A glutamate on a strand of the target, a DUF1508 domain-containing protein from Pseudonocardiaceae, was the most distinctive residue of the binding site, placing a negative charge beside a largely nonpolar helical surface. The binder was a 116-residue nanobody, numbered here sequentially along its chain. All structures and binding changes were predicted computationally, and none was confirmed by measurement.

Target sequence: MAMLVYLHKEEETAASVRYRFHTDGGAERFLVLDKTSETIQPDDGNRDGVFRAAAGKLAKAWLSTHQAPDRLVHQS

Starting nanobody: QLQLVESGGGLVQAGGSMRLSCAASGTFSPPAMGWHRQAPGKQRELVAKIYETSTYYDDSVKGRFTISRDNTKNTVYLQMNSLKVEDTAVYYCAAIVDLINGLRYWGQGTQVTVSS

In the starting model, that glutamate, Glu38, formed salt bridges with the binder's Lys49 and Arg104. CDR2 lay against the target from Lys60 to His66, while CDR3 reached both the strand and the helix. Each mutant was built on the running best, initially the starting design.

## Mutant 1: I96H and I100Q

In CDR3, Ile96 had touched target Leu63, and Ile100 had rested on Phe51 and Ala55 while its backbone hydrogen-bonded to Arg47. With I96H and I100Q, the nanobody was predicted to be a weaker binder. Gln100 retained those contacts, and His96 kept Leu63 and added a hydrogen bond to Glu38. Burying polar groups may have cost more than that bond returned, although neither substitution was tested alone.

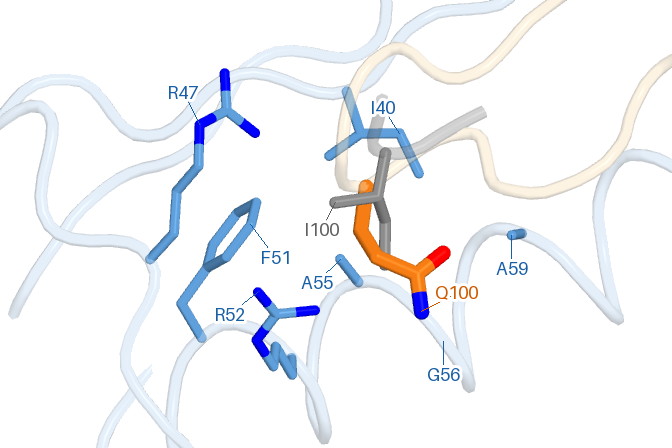
I100Q near target Arg47, Phe51 and Ala55, with the old side chain in gray, the new one in orange and target residues in blue. Here and below, any dashes link polar atoms that lie close in one sampled model; a bond that most other predictions lack is treated as absent in the text.

## Mutant 2: P31A and R104K

Pro31 in CDR1 had made no stable target contact, whereas Arg104 in CDR3 had paired with target Glu38. Together, P31A and R104K made the binder superior to the running best in predicted binding, and both were carried forward. Ala31 stayed off the target, Lys104 preserved the salt bridge, and binder Ile96 now leaned on Glu38. These contacts did not reveal which substitution was responsible.

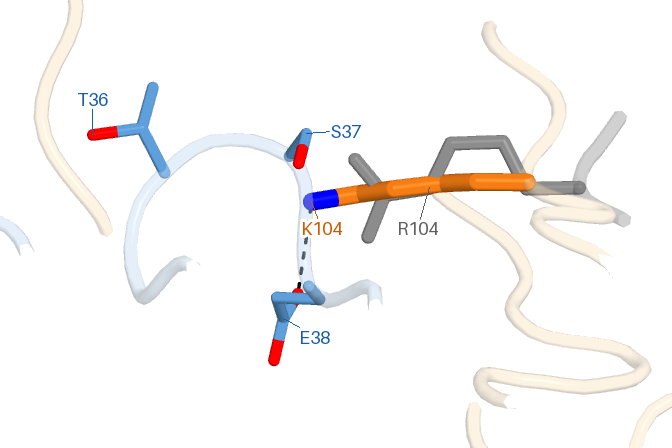
R104K beside target Thr36, Ser37 and Glu38.

## Mutant 3: N101Y

Asn101 in CDR3 had no consistent partner on the target. With N101Y, binding was expected to be comparable, and the running best was retained. The tyrosine found no partner either, which may explain the tolerance. Elsewhere, binder Ala32 gained contact with target Leu63, and binder Ile100 lost its backbone hydrogen bond to Arg47.

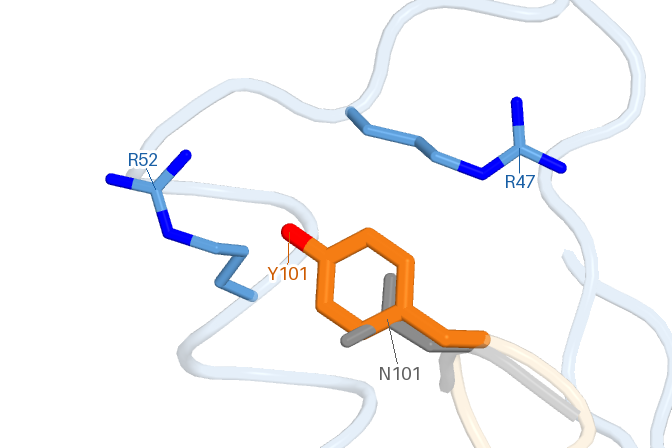
N101Y with target Arg47 and Arg52.

## Mutant 4: D98S

D98S removed a negative charge from a CDR3 position that had no lasting contact with the target. Its computed effect on binding was favorable, and it joined the running best. Ser98 did not engage the target either. Binder Ala32 settled against target Leu63, but this had also happened in mutant 3 without benefit, so the contacts left the gain unexplained.

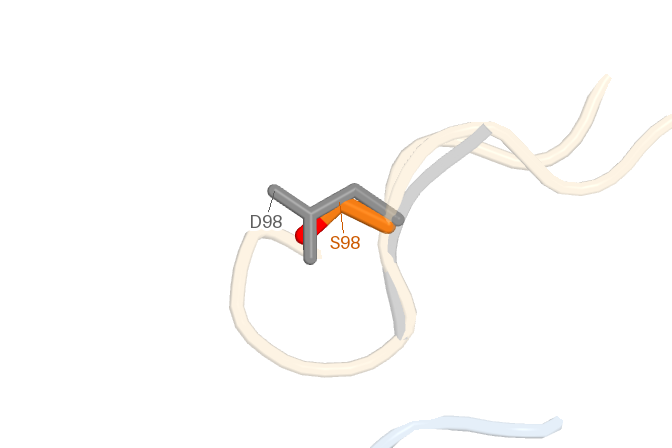
D98S, with no target residue close enough to be drawn.

## Mutant 5: L99N

Leu99 in CDR3 had nestled among target Glu38, Ile40, Ala59 and Leu63, with a main-chain hydrogen bond to the backbone of Ile40. After L99N, the binder was predicted to hold the target far more loosely than the running best did. Asn99 kept that bond and the Ala59 contact, and also bonded to the Glu38 backbone, but the remaining packing disappeared. Binder Leu46 lost touch with target His66. A new hydrogen bond apparently could not replace nonpolar contact between strand and helix.

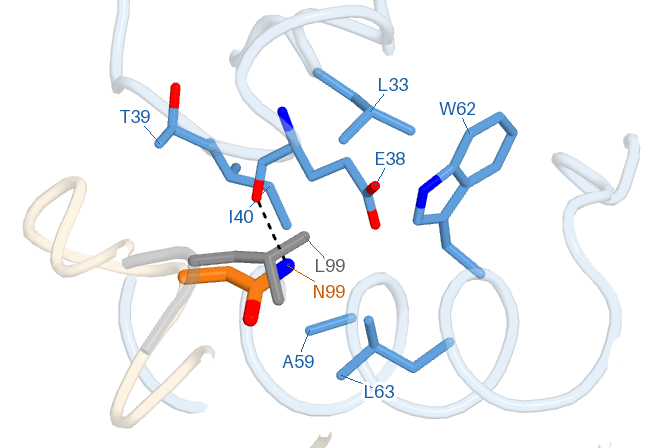
L99N among target Glu38, Ile40, Ala59 and Leu63.

## Mutant 6: G102I

Gly102 in CDR3 had only grazed target Thr39. The modelled affinity conferred by G102I trailed that of the running best by a wide margin. Ile102 lay against target Thr39 and Gln41, and binder Ser54 gained a hydrogen bond to the Ser64 backbone, while binder Leu46 left His66. The added contacts did not account for the decline; the loop may need a conformation that glycine adopts more easily than a branched residue.

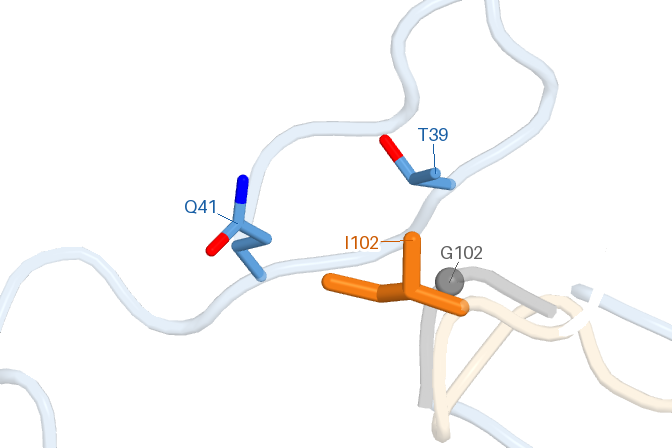
G102I beside target Thr39 and Gln41.

## Mutant 7: L99V

L99V shortened the leucine that had contacted target Glu38, Ile40, Ala59 and Leu63. As a variant of the running best, it was a weaker binder in the prediction. Val99 kept the backbone bond and most neighbors but exchanged Glu38 for Thr39. Binder Ala32 and Ile100 lost their respective contacts with target Leu63 and Phe51. Nonpolar character alone seemed insufficient, probably because valine lacked the necessary reach.

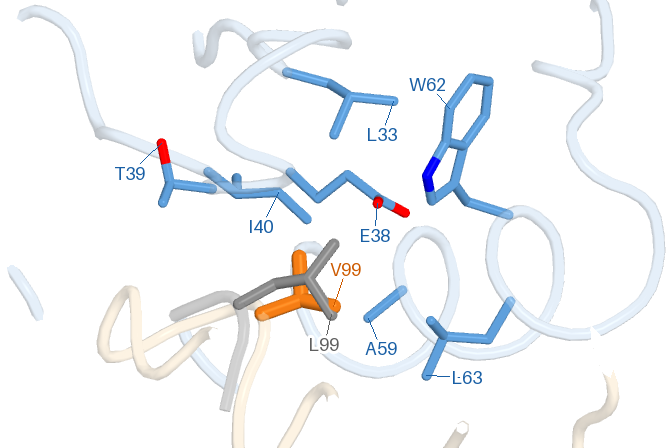
L99V among target Glu38, Thr39, Ile40, Ala59 and Leu63.

## Mutant 8: I100V

I100V trimmed a carbon from the isoleucine that had covered target Phe51 and Ala55. In terms of predicted binding, it left the nanobody inferior to the running best. Val100 touched the same residues and retained the backbone bond to Arg47. No lost partner explained the result, though the smaller side chain may have covered this helical patch less completely.

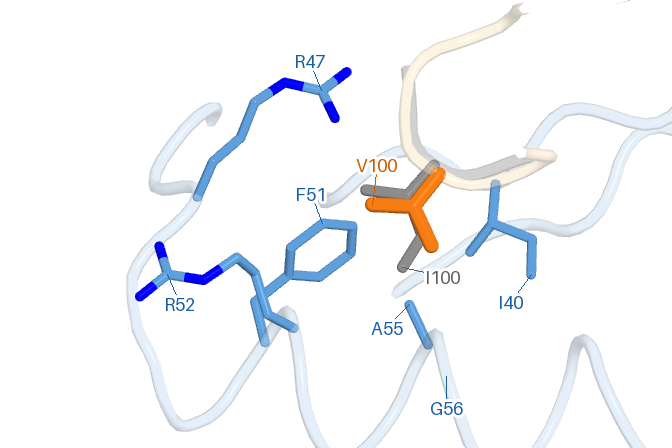
I100V near target Arg47, Phe51 and Ala55.

## Mutant 9: K104G

K104G deleted the side chain that had formed a salt bridge with target Glu38. Binding was expected to be much poorer as a result. Gly104 made no stable target contact, and packing was also lost between binder Ala32 and target Leu63 and between binder Lys49 and target His66. The missing charge pair was the likeliest cause, perhaps compounded by a more flexible CDR3.

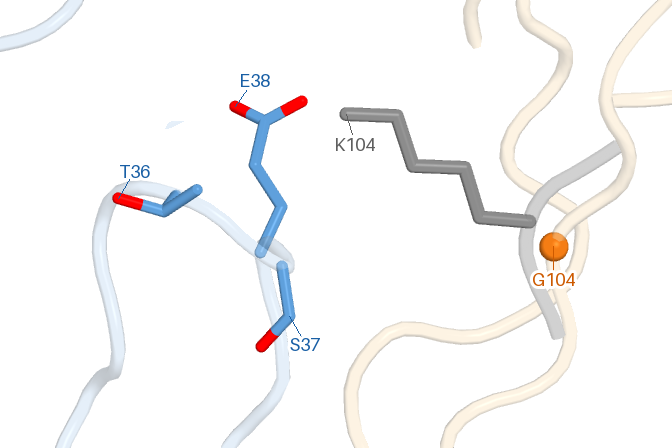
K104G beside target Thr36, Ser37 and Glu38.

## Mutant 10: Y51F and I100F

Tyr51 in CDR2 had lain across target Lys60, Leu63 and Ser64, and Ile100 across Phe51 and Ala55. Y51F and I100F were evaluated together, and the computed effect on binding was strongly unfavorable. Both new residues kept the earlier partners, and Phe100 also reached target Arg52. Loss of the tyrosine hydroxyl or a poorly fitting ring at position 100 could have been responsible, but this mutant could not distinguish them.

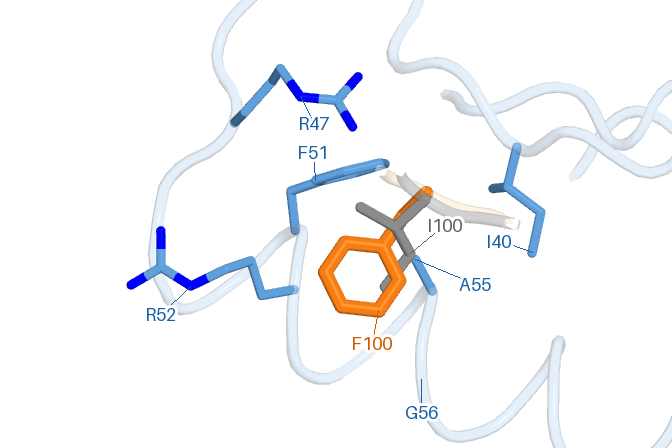
I100F near target Phe51, Arg52 and Ala55.

## Mutant 11: K49E and N101R

Lys49 in CDR2 had formed a salt bridge with target Glu38, touched Leu63 and His66, and hydrogen-bonded to the latter; Asn101 had no regular partner. After K49E and N101R, the modelled binder held the target much more loosely. Glu49 still bonded to His66 but placed a negative charge near Glu38, and binder Leu46 lost its His66 contact. Arg101 remained unengaged. Charge repulsion was a plausible cause, although K49E was not isolated.

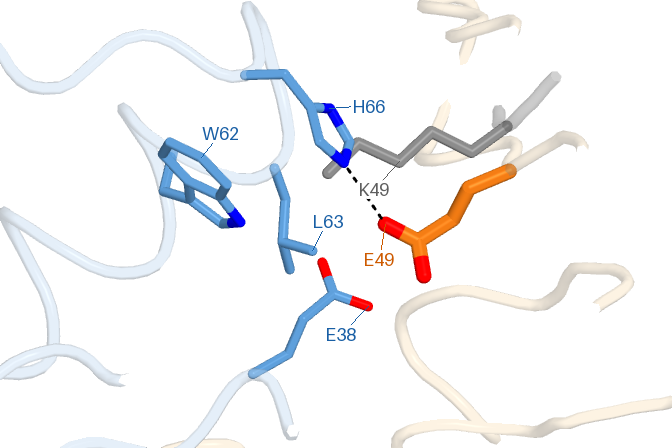
K49E with target Glu38, Trp62, Leu63 and His66.

## Mutant 12: L99M

L99M placed a longer, unbranched side chain where leucine had met target Glu38, Ile40, Ala59 and Leu63. The predicted affinity exceeded that of the running best, and the substitution was carried forward. Met99 preserved those contacts and the backbone bond to Ile40, and additionally reached target Trp62. Considered alongside asparagine and valine, methionine suggested that this pocket rewarded both nonpolar character and length.

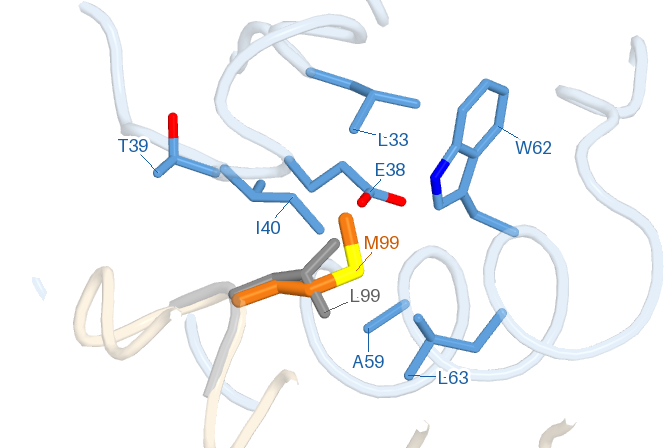
L99M among target Glu38, Ile40, Ala59, Trp62 and Leu63.

## Mutant 13: A32V and Y51F

Ala32 in CDR1 had touched target Leu63, which Tyr51 had also contacted along with Lys60 and Ser64. The variant bearing A32V and Y51F was predicted to be a far weaker binder than the running best. Val32 and Phe51 of the binder kept the same partners, so the contacts offered no explanation. Y51F was shared with mutant 10, raising the possibility that the hydroxyl mattered, but crowding by valine could not be excluded.

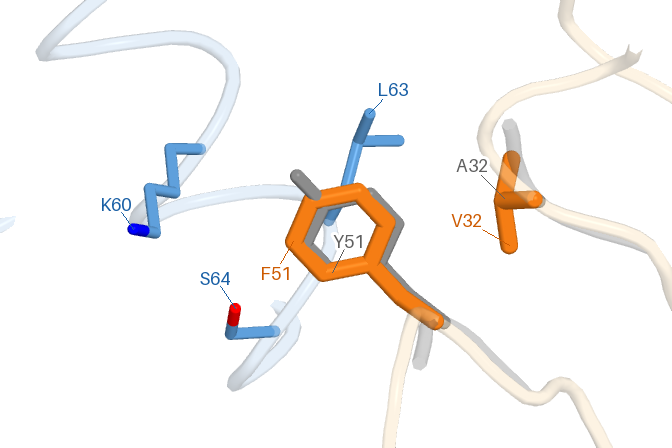
Y51F and A32V near target Lys60, Leu63 and Ser64.

## Mutant 14: Y51G

Y51G removed the whole aromatic side chain that had spanned target Lys60, Leu63 and Ser64. This made the binder markedly inferior to the running best in computed binding. Gly51 only brushed Leu63. Binder Ser54 traded packing on target Ser64 for a hydrogen bond to its backbone, while binder Ile96 and Met99 gained contacts with Leu63 and Leu33, respectively. These adjustments apparently could not compensate for losing the ring against the helix.

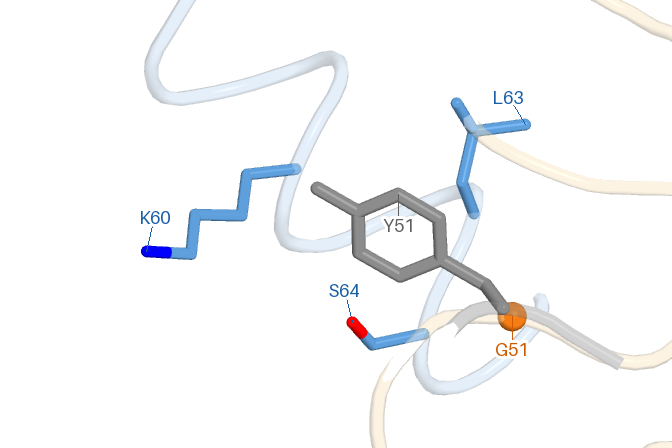
Y51G near target Lys60, Leu63 and Ser64.

## Mutant 15: I100F

I100F was made on its own, replacing the isoleucine that had rested on target Phe51 and Ala55. Binding was predicted to be far poorer. Phe100 retained Ala55 and the backbone bond to Arg47, but touched Gly56 instead of Phe51. The rigid ring probably fitted this surface badly. I100F might therefore have sufficed for the decline in mutant 10, leaving the effect of Y51F unresolved.

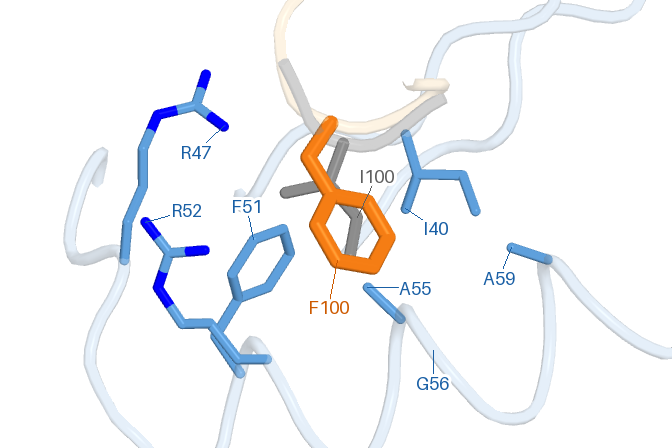
I100F near target Arg47, Phe51, Ala55 and Gly56.

## Mutant 16: K104R

K104R restored the starting residue in place of the lysine paired with target Glu38. The computed effect on binding was about neutral, and lysine was retained. Arg104 maintained the salt bridge, hydrogen-bonded to the backbone of target Thr36 and touched Ser37. The positive charge seemed to matter more than the residue carrying it. This also hinted that P31A had contributed in mutant 2, although the backgrounds differed and P31A was never tested alone.

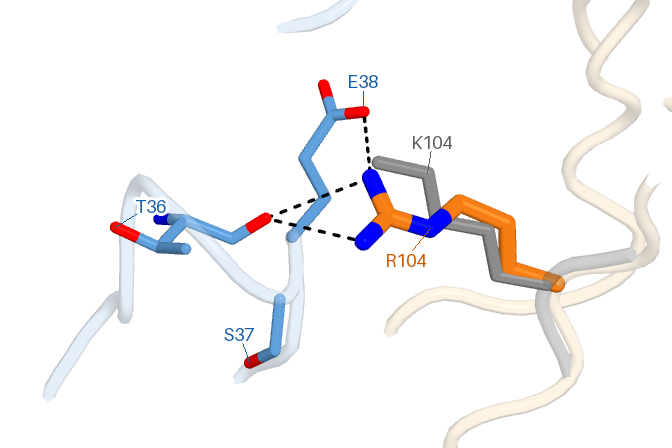
K104R beside target Thr36, Ser37 and Glu38.

## Overall best design

Mutant 12 was the overall best, carrying P31A, D98S, L99M and R104K. Its predicted binding was far better than that of the starting nanobody, and its interface was modelled with confidence.

Final sequence: QLQLVESGGGLVQAGGSMRLSCAASGTFSPAAMGWHRQAPGKQRELVAKIYETSTYYDDSVKGRFTISRDNTKNTVYLQMNSLKVEDTAVYYCAAIVSMINGLKYWGQGTQVTVSS

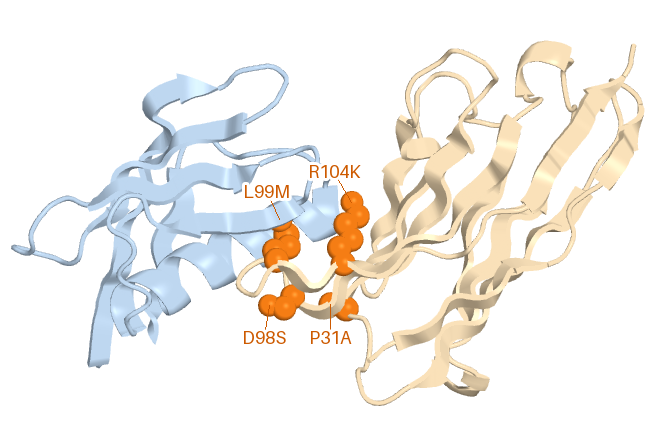
The final complex, with the target in pale blue, the binder in pale orange and side chains that differ from the start as orange spheres.

## What the target favored

The predictions favored a binder that combined well-fitted nonpolar packing with positive charge around target Glu38. Binder position 99 did best with a long, flexible, nonpolar side chain, methionine, which reached between Ile40 and the helix to Trp62 while its backbone paired with the strand. Position 100 preferred isoleucine against target Phe51 and Ala55 over both smaller valine and larger phenylalanine. Binder position 51 appeared to need a ring across Lys60, Leu63 and Ser64, with tyrosine the safest choice. Lysine at 49 and either lysine or arginine at 104 supplied the charge.

The predictions argued against short or polar residues at 99, glycine at 51 or 104, a bulky replacement for Gly102 and, less directly, an acid at 49. Extra hydrogen bonds or contacts did not reliably help, whereas serine in place of Asp98 improved predicted binding without any stable contact of its own.